The target is a ferredoxin from Chitinivorax: MPSITFSSSTMPNEVTLEYVPDGSTTVLDLARLESLPIYWHCGLGTCGTCAARVTVLSGVERGMGNKERNVLIRFDKPAEVRPGDANWRLLCGYLLTGETLRVEW

The starting binder is a nanobody: QVQLQESGGGLVEAGGSLRLSCLGSGLTSSISAMGWFRQAPGKEREFVASIRLKGGITNYADSVKGRFTISRDNAKNTVYLQMSSLKPEDTAVYYCAGRIEGFTLVWGQGTQVTVSS

Structure prediction before any mutation:
């Protein structure tokens, strides 16, 4: 069962959530429904406040489209994907496709 | 299986109020959180509000804070969204979502809310 581990200095403990991919749910959707204290503002992939470091622990490292890259660059984040590393990604556009992830902010 | 059914949508004038309901049926004892999302034409789906069923912790999008209230009737497995001071930009299809312990987000079919100016 794929899972996401959320970690932040704003939480006393890590939270690990299992999920089933459904083709339309994002990491942000799951985190917000679970009331995790994650940063976000627009939810549209334009403001950069949902940026977090995402590590793919199991599964395929996802490429980055131009919209996401441009937003990350605008907010002075690295916008390259290094497989296996904790890469900056916009959670509001990060679809749940069956990878096991670690998300830090 | 868990199924979610929204109701209460409709047409309302700006400044008005509506209450949306989301009725859960099926294996509802495994639901850990419920919430509302909305999607306007040509826009991506947006979070509105959520409530954790254990402890009753609520969370709201900034755009609705102070105007919308989420609540739950534990006895009926029903979650409500009380919407007040409605604005034309609140016009959207509103979806109920539920987190099934250990697995899945379940989505309702959606209910249209239209706020006329």
């Amino acid at each position: 069962m794929p899972s996401i581990t959320f970690s932040s200095s704003t939480m006393p403990n890590e939270v690990t959530l299992e999920y089933v991919p459904d083709g339309s749910t994002t990491v942000l959707d799951l985190a917000r429904l679970e009331s995790l204290p994650i940063y976000w503002h627009c939810g549209l992939g334009t403001c950069g406040t949902c940026a977090a470091r995402v590590t793919v622990l199991s599964g395929v490292e996802r490429g980055m489209g131009n919209k996401e890259r441009n937003v990350l660059i605008r907010f002075d984040k690295p916008a390259e994907v290094r497989p296996g590393d904790a890469n900056w990604r916009l959670l509001c556009g990060y679809l749940l496709t069956g990878e096991t992830l670690r998300v830090e902010w | 299986q868990v199924q979610l059914q929204e109701s209460g949508g409709g047409l309302v004038e700006a400044g008005g109020s509506l209450r949306l309901s989301c009725l859960g049926s099926g294996l509802t004892s495994s639901i850990s959180a419920m919430g509302w999302f909305r999607q306007a034409p040509g826009k991506e789906r947006e979070f509105v509000a959520s409530i954790r069923l254990k402890g009753g912790i609520t969370n709201y999008a900034d755009s609705v804070k102070g105007r919308f209230t989420i609540s739950r009737d534990n006895a009926k497995n029903t979650v409500y969204l009380q919407m007040s001071s409605l604005k034309p930009e609140d016009t959207a299809v509103y979806y109920c979502a539920g987190r099934i312990e250990g697995f899945t987000l379940v989505w309702g079919q959606g209910t249209q809310v239209t706020v006329s100016s």

All structures and binding effects here are inferred by computation, not measured. Numbering runs sequentially along each chain.

The site centres on a target helix bearing Asp29, Leu30, Arg32, Leu33 and Glu34, flanked by Ser35 and the stretch from Glu18 to Thr25. The binder's three CDR loops gather around target Leu33, while its framework residues Phe37, Arg45 and Phe47 meet target Asp29 and Arg32. Each candidate is made from, and compared with, the best design so far, called the template.

## Candidate 1

Is predicted binding preserved with Asn59Tyr in CDR2 and Gly102Tyr in CDR3?

Prediction: No, it is reduced. In the template, Asn59 hydrogen-bonds to target Arg32 and Gly102 grazes target Glu18. The candidate cannot be placed reliably, so neither bulky ring can be singled out.

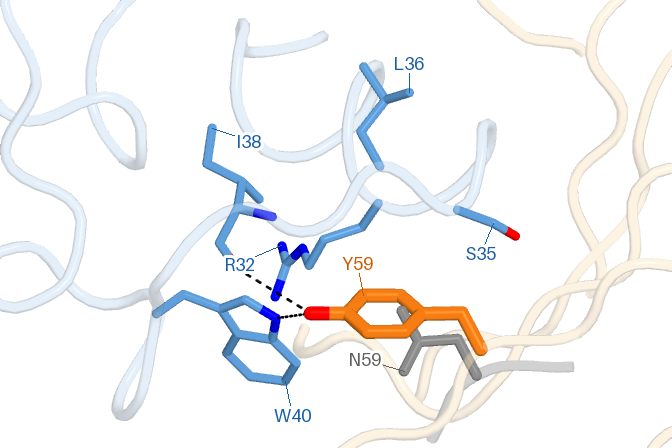
Asn59Tyr, with the old side chain gray, the new one orange, and target residues including Arg32 and Ser35 blue. Each close-up shows one of several predicted models, with close polar atoms joined by dashes; the text goes by what most predictions agree on, which may be fewer bonds.

## Candidate 2

Does Asn59Asp reduce the binder's computed affinity?

Prediction: No, affinity seems to increase. The hydrogen bond to target Arg32 becomes a salt bridge, so the gain probably comes from adding a complementary charge without adding bulk. Elsewhere, binder Trp107 settles against target Asp29, and binder Arg52 leaves target Ser35. This candidate becomes the template.

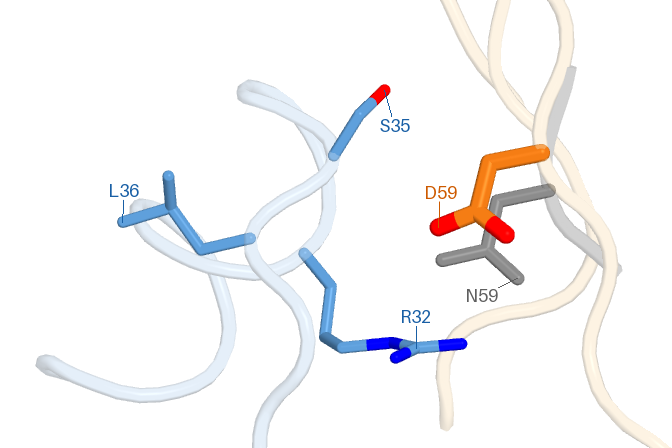
Asn59Asp beside target Arg32, Ser35 and Leu36.

## Candidate 3

Does Gly35Ser, in CDR1, enhance modelled affinity over the template?

Prediction: No, it is greatly diminished. Gly35 lies just within reach of target Leu33. No dependable structure emerges for the serine version, but even a small side chain may crowd that leucine.

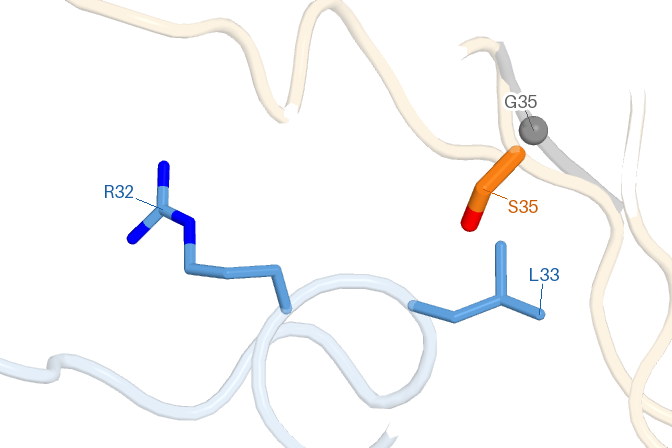
Gly35Ser laid onto the template's pose, near target Arg32 and Leu33.

## Candidate 4

With Arg52Asp in CDR2 and Thr104Arg in CDR3, is the binder expected to become less sticky?

Prediction: Yes, less sticky. In this template, Arg52 forms a salt bridge with target Glu34, while Thr104 skims the target around Val20. Aspartate could repel Glu34, but the candidate's placement is uncertain and the two effects are not separated.

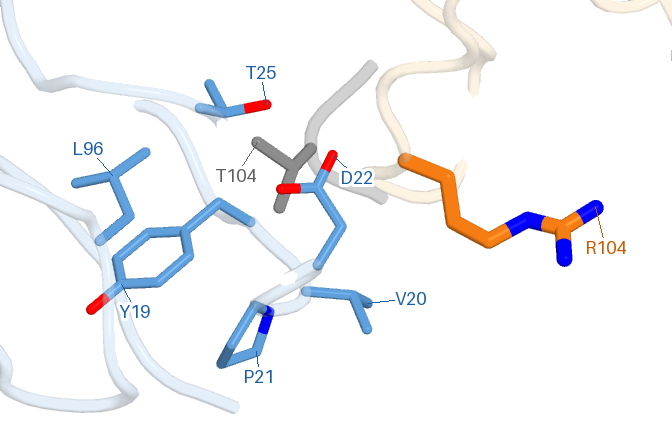
Thr104Arg among target Tyr19, Val20, Asp22 and Thr25.

## Candidate 5

Does predicted binding survive Arg52Asn together with Ala97Tyr in CDR3?

Prediction: It is sharply reduced. Neutral asparagine cannot keep the salt bridge to target Glu34, and tyrosine may be too large where Ala97 brushes target Leu33. With no trustworthy model of the complex, either or both could be responsible.

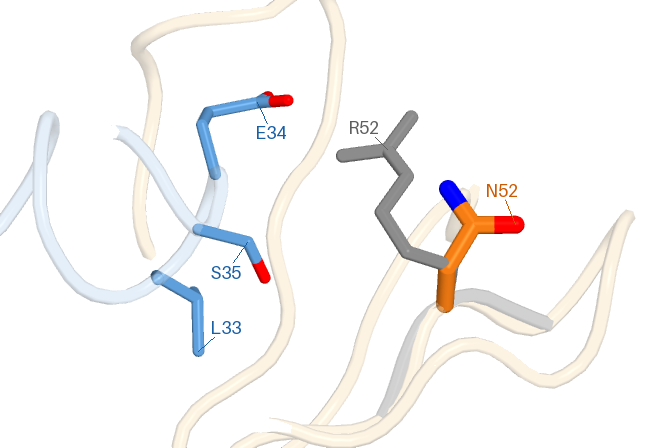
Arg52Asn laid onto the template's pose, near target Leu33, Glu34 and Ser35.

## Candidate 6

Does Ser50Phe, in CDR2, lower the expected affinity?

Prediction: Yes, affinity seems to fall steeply. Ser50 rests against target Leu33 and hydrogen-bonds to target Ser35. The new contacts are unclear, but a phenyl ring probably needs more room than this spot offers.

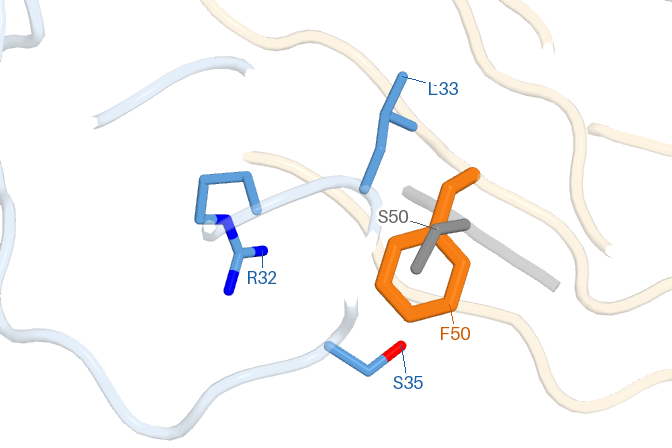
Ser50Phe with target Arg32, Leu33 and Ser35.

## Candidate 7

Do Ser32Arg in CDR1 and Arg99Tyr in CDR3 enhance computed affinity?

Prediction: No, it is much diminished. Binder Ser32 hardly meets target Glu34, whereas Arg99 forms a salt bridge with it, hydrogen-bonds to the target's Glu18 backbone, and lies against target Leu30 and Leu33. Losing that network is a plausible cause, though this pair yields no reliable structure and isolates neither replacement.

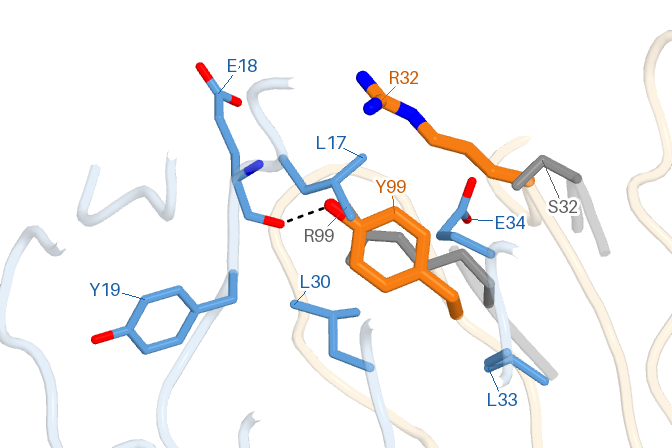
Arg99Tyr and Ser32Arg with target Glu18, Leu30, Leu33 and Glu34.

## Candidate 8

With Asp59Tyr and, in CDR3, Phe103Thr, does the modelled binder become less sticky?

Prediction: Yes, less sticky. Tyr59 leans on target Ser35 and gives up the salt bridge to target Arg32. Thr103, like the phenylalanine before it, only skirts target Glu18, Tyr19 and Val20. The missing charge pair is the clearest change, although the smaller side chain at 103 may also matter.

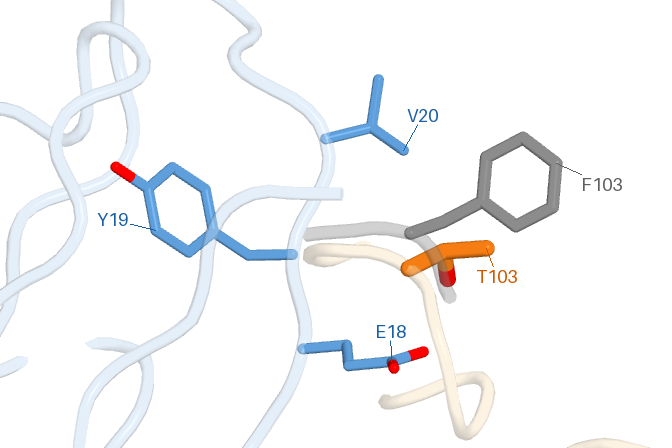
Phe103Thr alongside target Glu18, Tyr19 and Val20.

## Candidate 9

Is computed binding maintained with Arg52Phe and Asp59Asn?

Prediction: No, it is reduced. These replacements remove the charges that pair with target Glu34 and Arg32, respectively. The resulting arrangement is uncertain, but candidate 2 already favors aspartate over asparagine at 59, so the phenylalanine need not explain the loss.

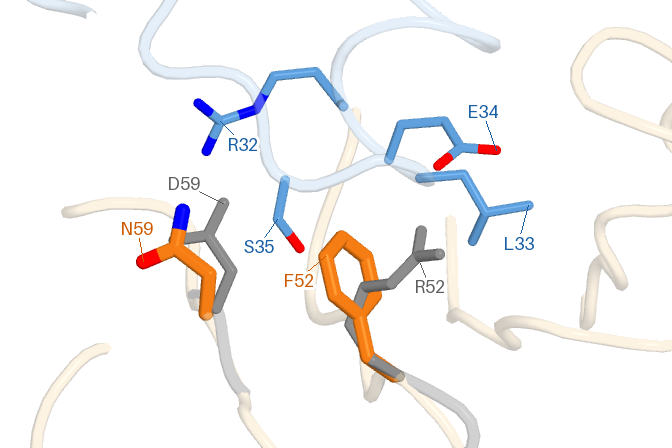
Arg52Phe and Asp59Asn laid onto the template's pose, near target Arg32 and Glu34.

## Candidate 10

Do Phe103Tyr and Thr104Glu reduce predicted affinity?

Prediction: Yes, affinity seems to decrease. Both original residues touch the target lightly, while Tyr103 sits against target Met1 and Val20, and Glu104 against Val20 too. These closer contacts do not explain the loss. One possibility is that an added negative charge is unwelcome near target Asp22.

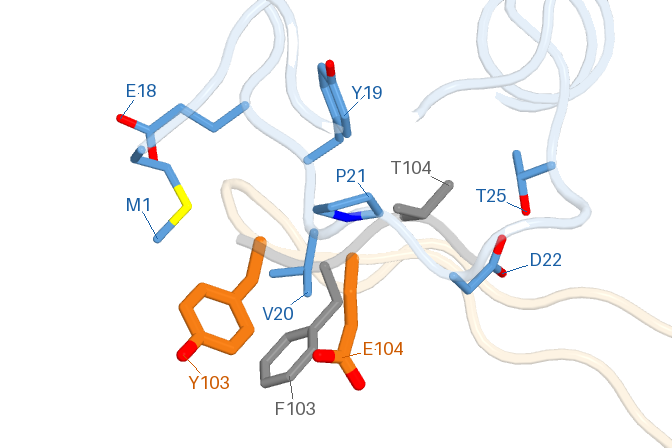
Phe103Tyr and Thr104Glu with target Met1, Val20 and Asp22.

## Candidate 11

Does Arg52Tyr alone give higher expected affinity than the template?

Prediction: No, it is diminished. Tyrosine cannot reproduce the salt bridge to target Glu34, and its own position is unresolved. As a lone replacement, it supports the inference that positive charge is useful at 52.

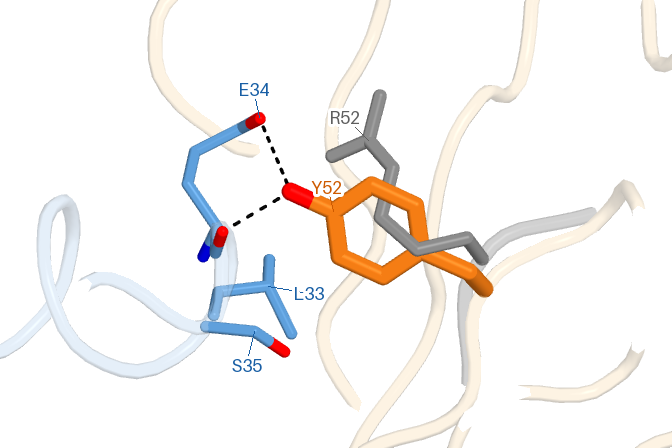
Arg52Tyr near target Leu33, Glu34 and Ser35.

## Candidate 12

With Arg99Lys, is the binder predicted to become less sticky?

Prediction: Yes, far less sticky. Lysine keeps the positive charge, yet no convincing complex forms in the model. Arginine's flat, branched tip may be needed to engage the target's Glu34 and Glu18 backbone together while the side chain covers target Leu30 and Leu33.

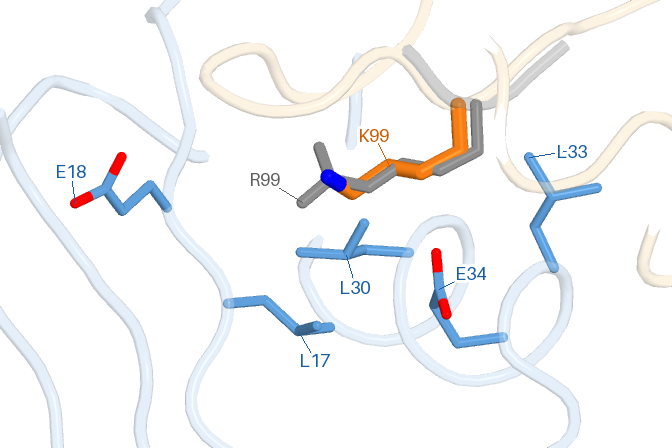
Arg99Lys among target Glu18, Leu30, Leu33 and Glu34.

## Candidate 13

Is modelled binding preserved with Ser50Ala and, in CDR3, Leu105Val?

Prediction: Preserved and improved. Ala50 loses the hydrogen bond to target Ser35 but stays against target Leu33. Val105 keeps target Thr25 and Leu33 while releasing target Asp29. Small nonpolar groups may fit better around Leu33, though neither replacement can take the credit alone. Both enter the template.

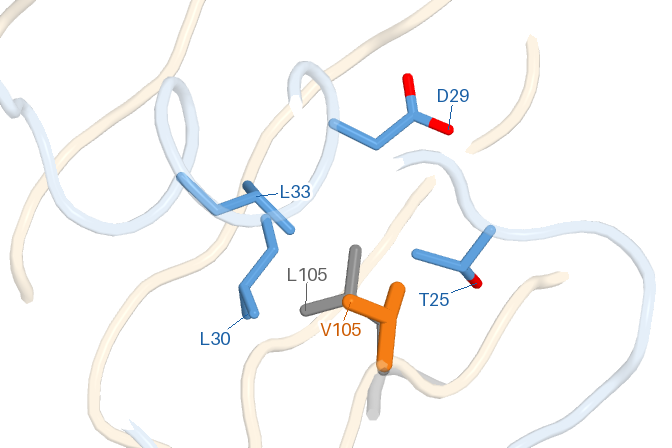
Leu105Val with target Thr25, Asp29, Leu30 and Leu33.

## Candidate 14

Does Gly35Phe weaken the computed affinity?

Prediction: Yes, affinity seems to drop greatly. Glycine makes only glancing contact with target Leu33, and the phenylalanine version has no settled placement. Since small polar serine and large nonpolar phenylalanine both fare badly, lack of space is the likely problem.

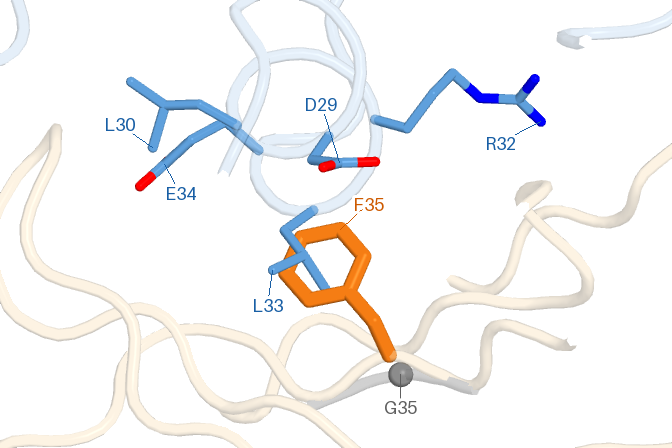
Gly35Phe laid onto the template's pose, near target Asp29, Arg32 and Leu33.

## Candidate 15

Does Thr104Ile enhance predicted affinity over the template?

Prediction: No, it is comparable. In the current template, Thr104 hydrogen-bonds to the target's Val20 backbone. Isoleucine trades that bond for packing against Val20, and binder Phe103 gains contact with target Glu18. The changes may roughly cancel, and the template keeps threonine.

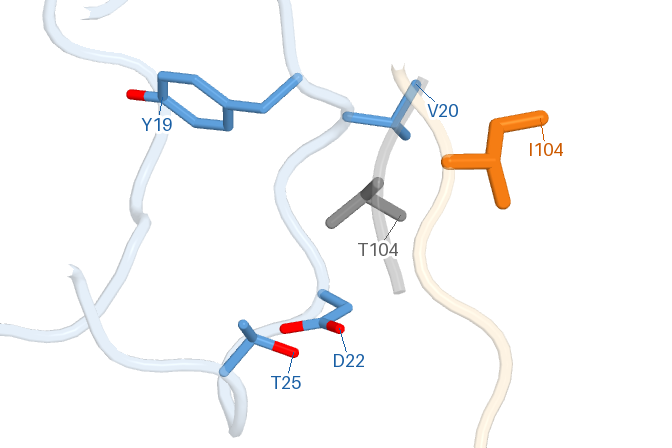
Thr104Ile beside target Tyr19, Val20, Asp22 and Thr25.

## Candidate 16

With Thr104Arg alone, is the binder expected to become less sticky?

Prediction: No, it becomes much stickier. Arg104 loses the backbone hydrogen bond and merely grazes target Val20, so its own contacts do not explain the gain. The benefit may be indirect: binder Arg45 adds a hydrogen bond to target Ser24, and binder Phe103 meets target Glu18. Positive charge may also suit the neighborhood of target Asp22.

Arg104 joins the template. In hindsight, Arg52Asp looks the likelier culprit in candidate 4, although the templates differ.

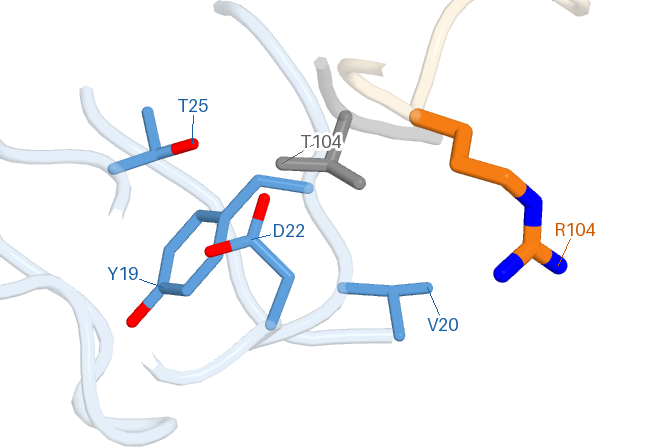
Thr104Arg beside target Tyr19, Val20, Asp22 and Thr25.

## Candidate 17

Is predicted binding retained with Arg104Gly?

Prediction: No, it is reduced. Glycine touches target Val20 as lightly as arginine does, but binder Arg45 loses its added bond to target Ser24, and binder Phe103 loses its packing with target Met1 and Glu18. This again suggests that Arg104 supports contacts elsewhere, and it stays.

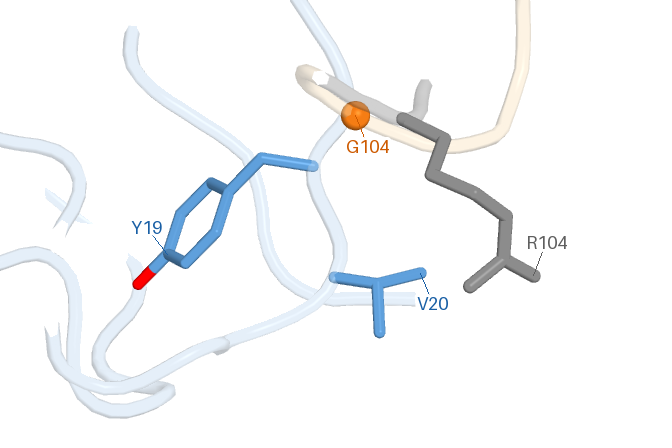
Arg104Gly near target Tyr19 and Val20.

## Candidate 18

Does Ile57Val, in CDR2, reduce modelled affinity?

Prediction: No, affinity seems steady. Neither side chain makes lasting contact with the target, which probably explains why trimming one carbon matters so little. The template keeps isoleucine.

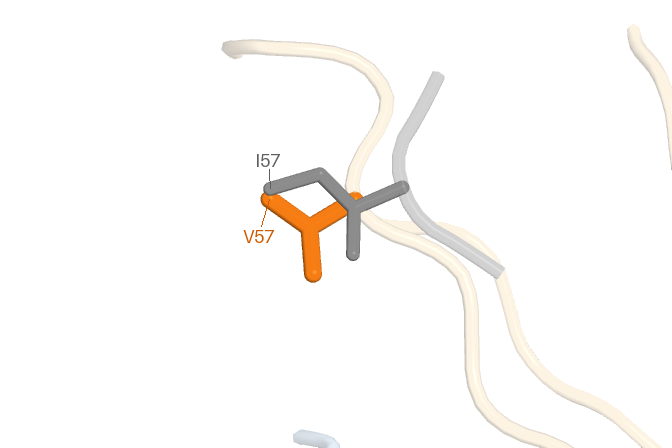
Ile57Val, with no target residue close enough to be drawn.

## The resulting design

The best design is candidate 16, which carries Ser50Ala, Asn59Asp, Thr104Arg and Leu105Val. It is predicted to bind far better than the starting nanobody, and its interface is modelled with confidence.

Its sequence is: QVQLQESGGGLVEAGGSLRLSCLGSGLTSSISAMGWFRQAPGKEREFVAAIRLKGGITDYADSVKGRFTISRDNAKNTVYLQMSSLKPEDTAVYYCAGRIEGFRVVWGQGTQVTVSS

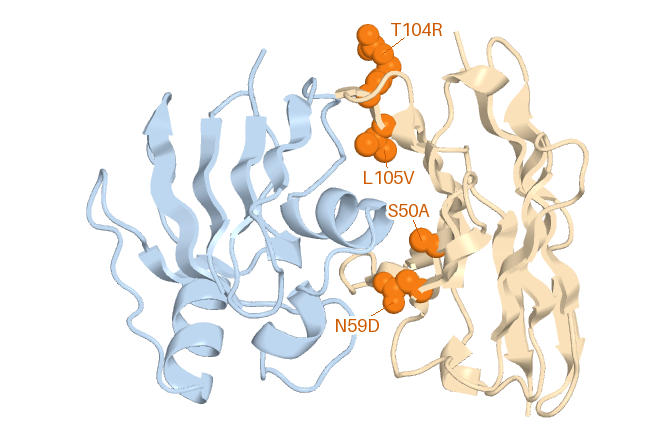
The whole final complex, with the target pale blue, the binder pale orange, and side chains that differ from the start as orange spheres.

## What this target wants

The predictions favor a snug nonpolar seat for target Leu33, surrounded by matched charges. Binder Phe37, Ala50, Arg99 and Val105 form the seat, with Gly35 apparently leaving room. Around it, binder Arg45 pairs with target Asp29, binder Asp59 with target Arg32, and binder Arg52 and Arg99 with target Glu34. The binder's Phe47 and Trp107 add aromatic packing against target Arg32 and Asp29, though no candidate tests the framework positions.

Beside the helix, binder Phe103 lies along target Glu18 to Val20 and makes a backbone hydrogen bond with Val20. Arginine is the favored residue tried at binder position 104, despite little direct contact.

In the binder, the predictions argue against adding a side chain at 35, putting a large ring at 50, or removing the charges at 52 and 59. At 99 they favor arginine specifically, since even lysine is expected to weaken binding greatly.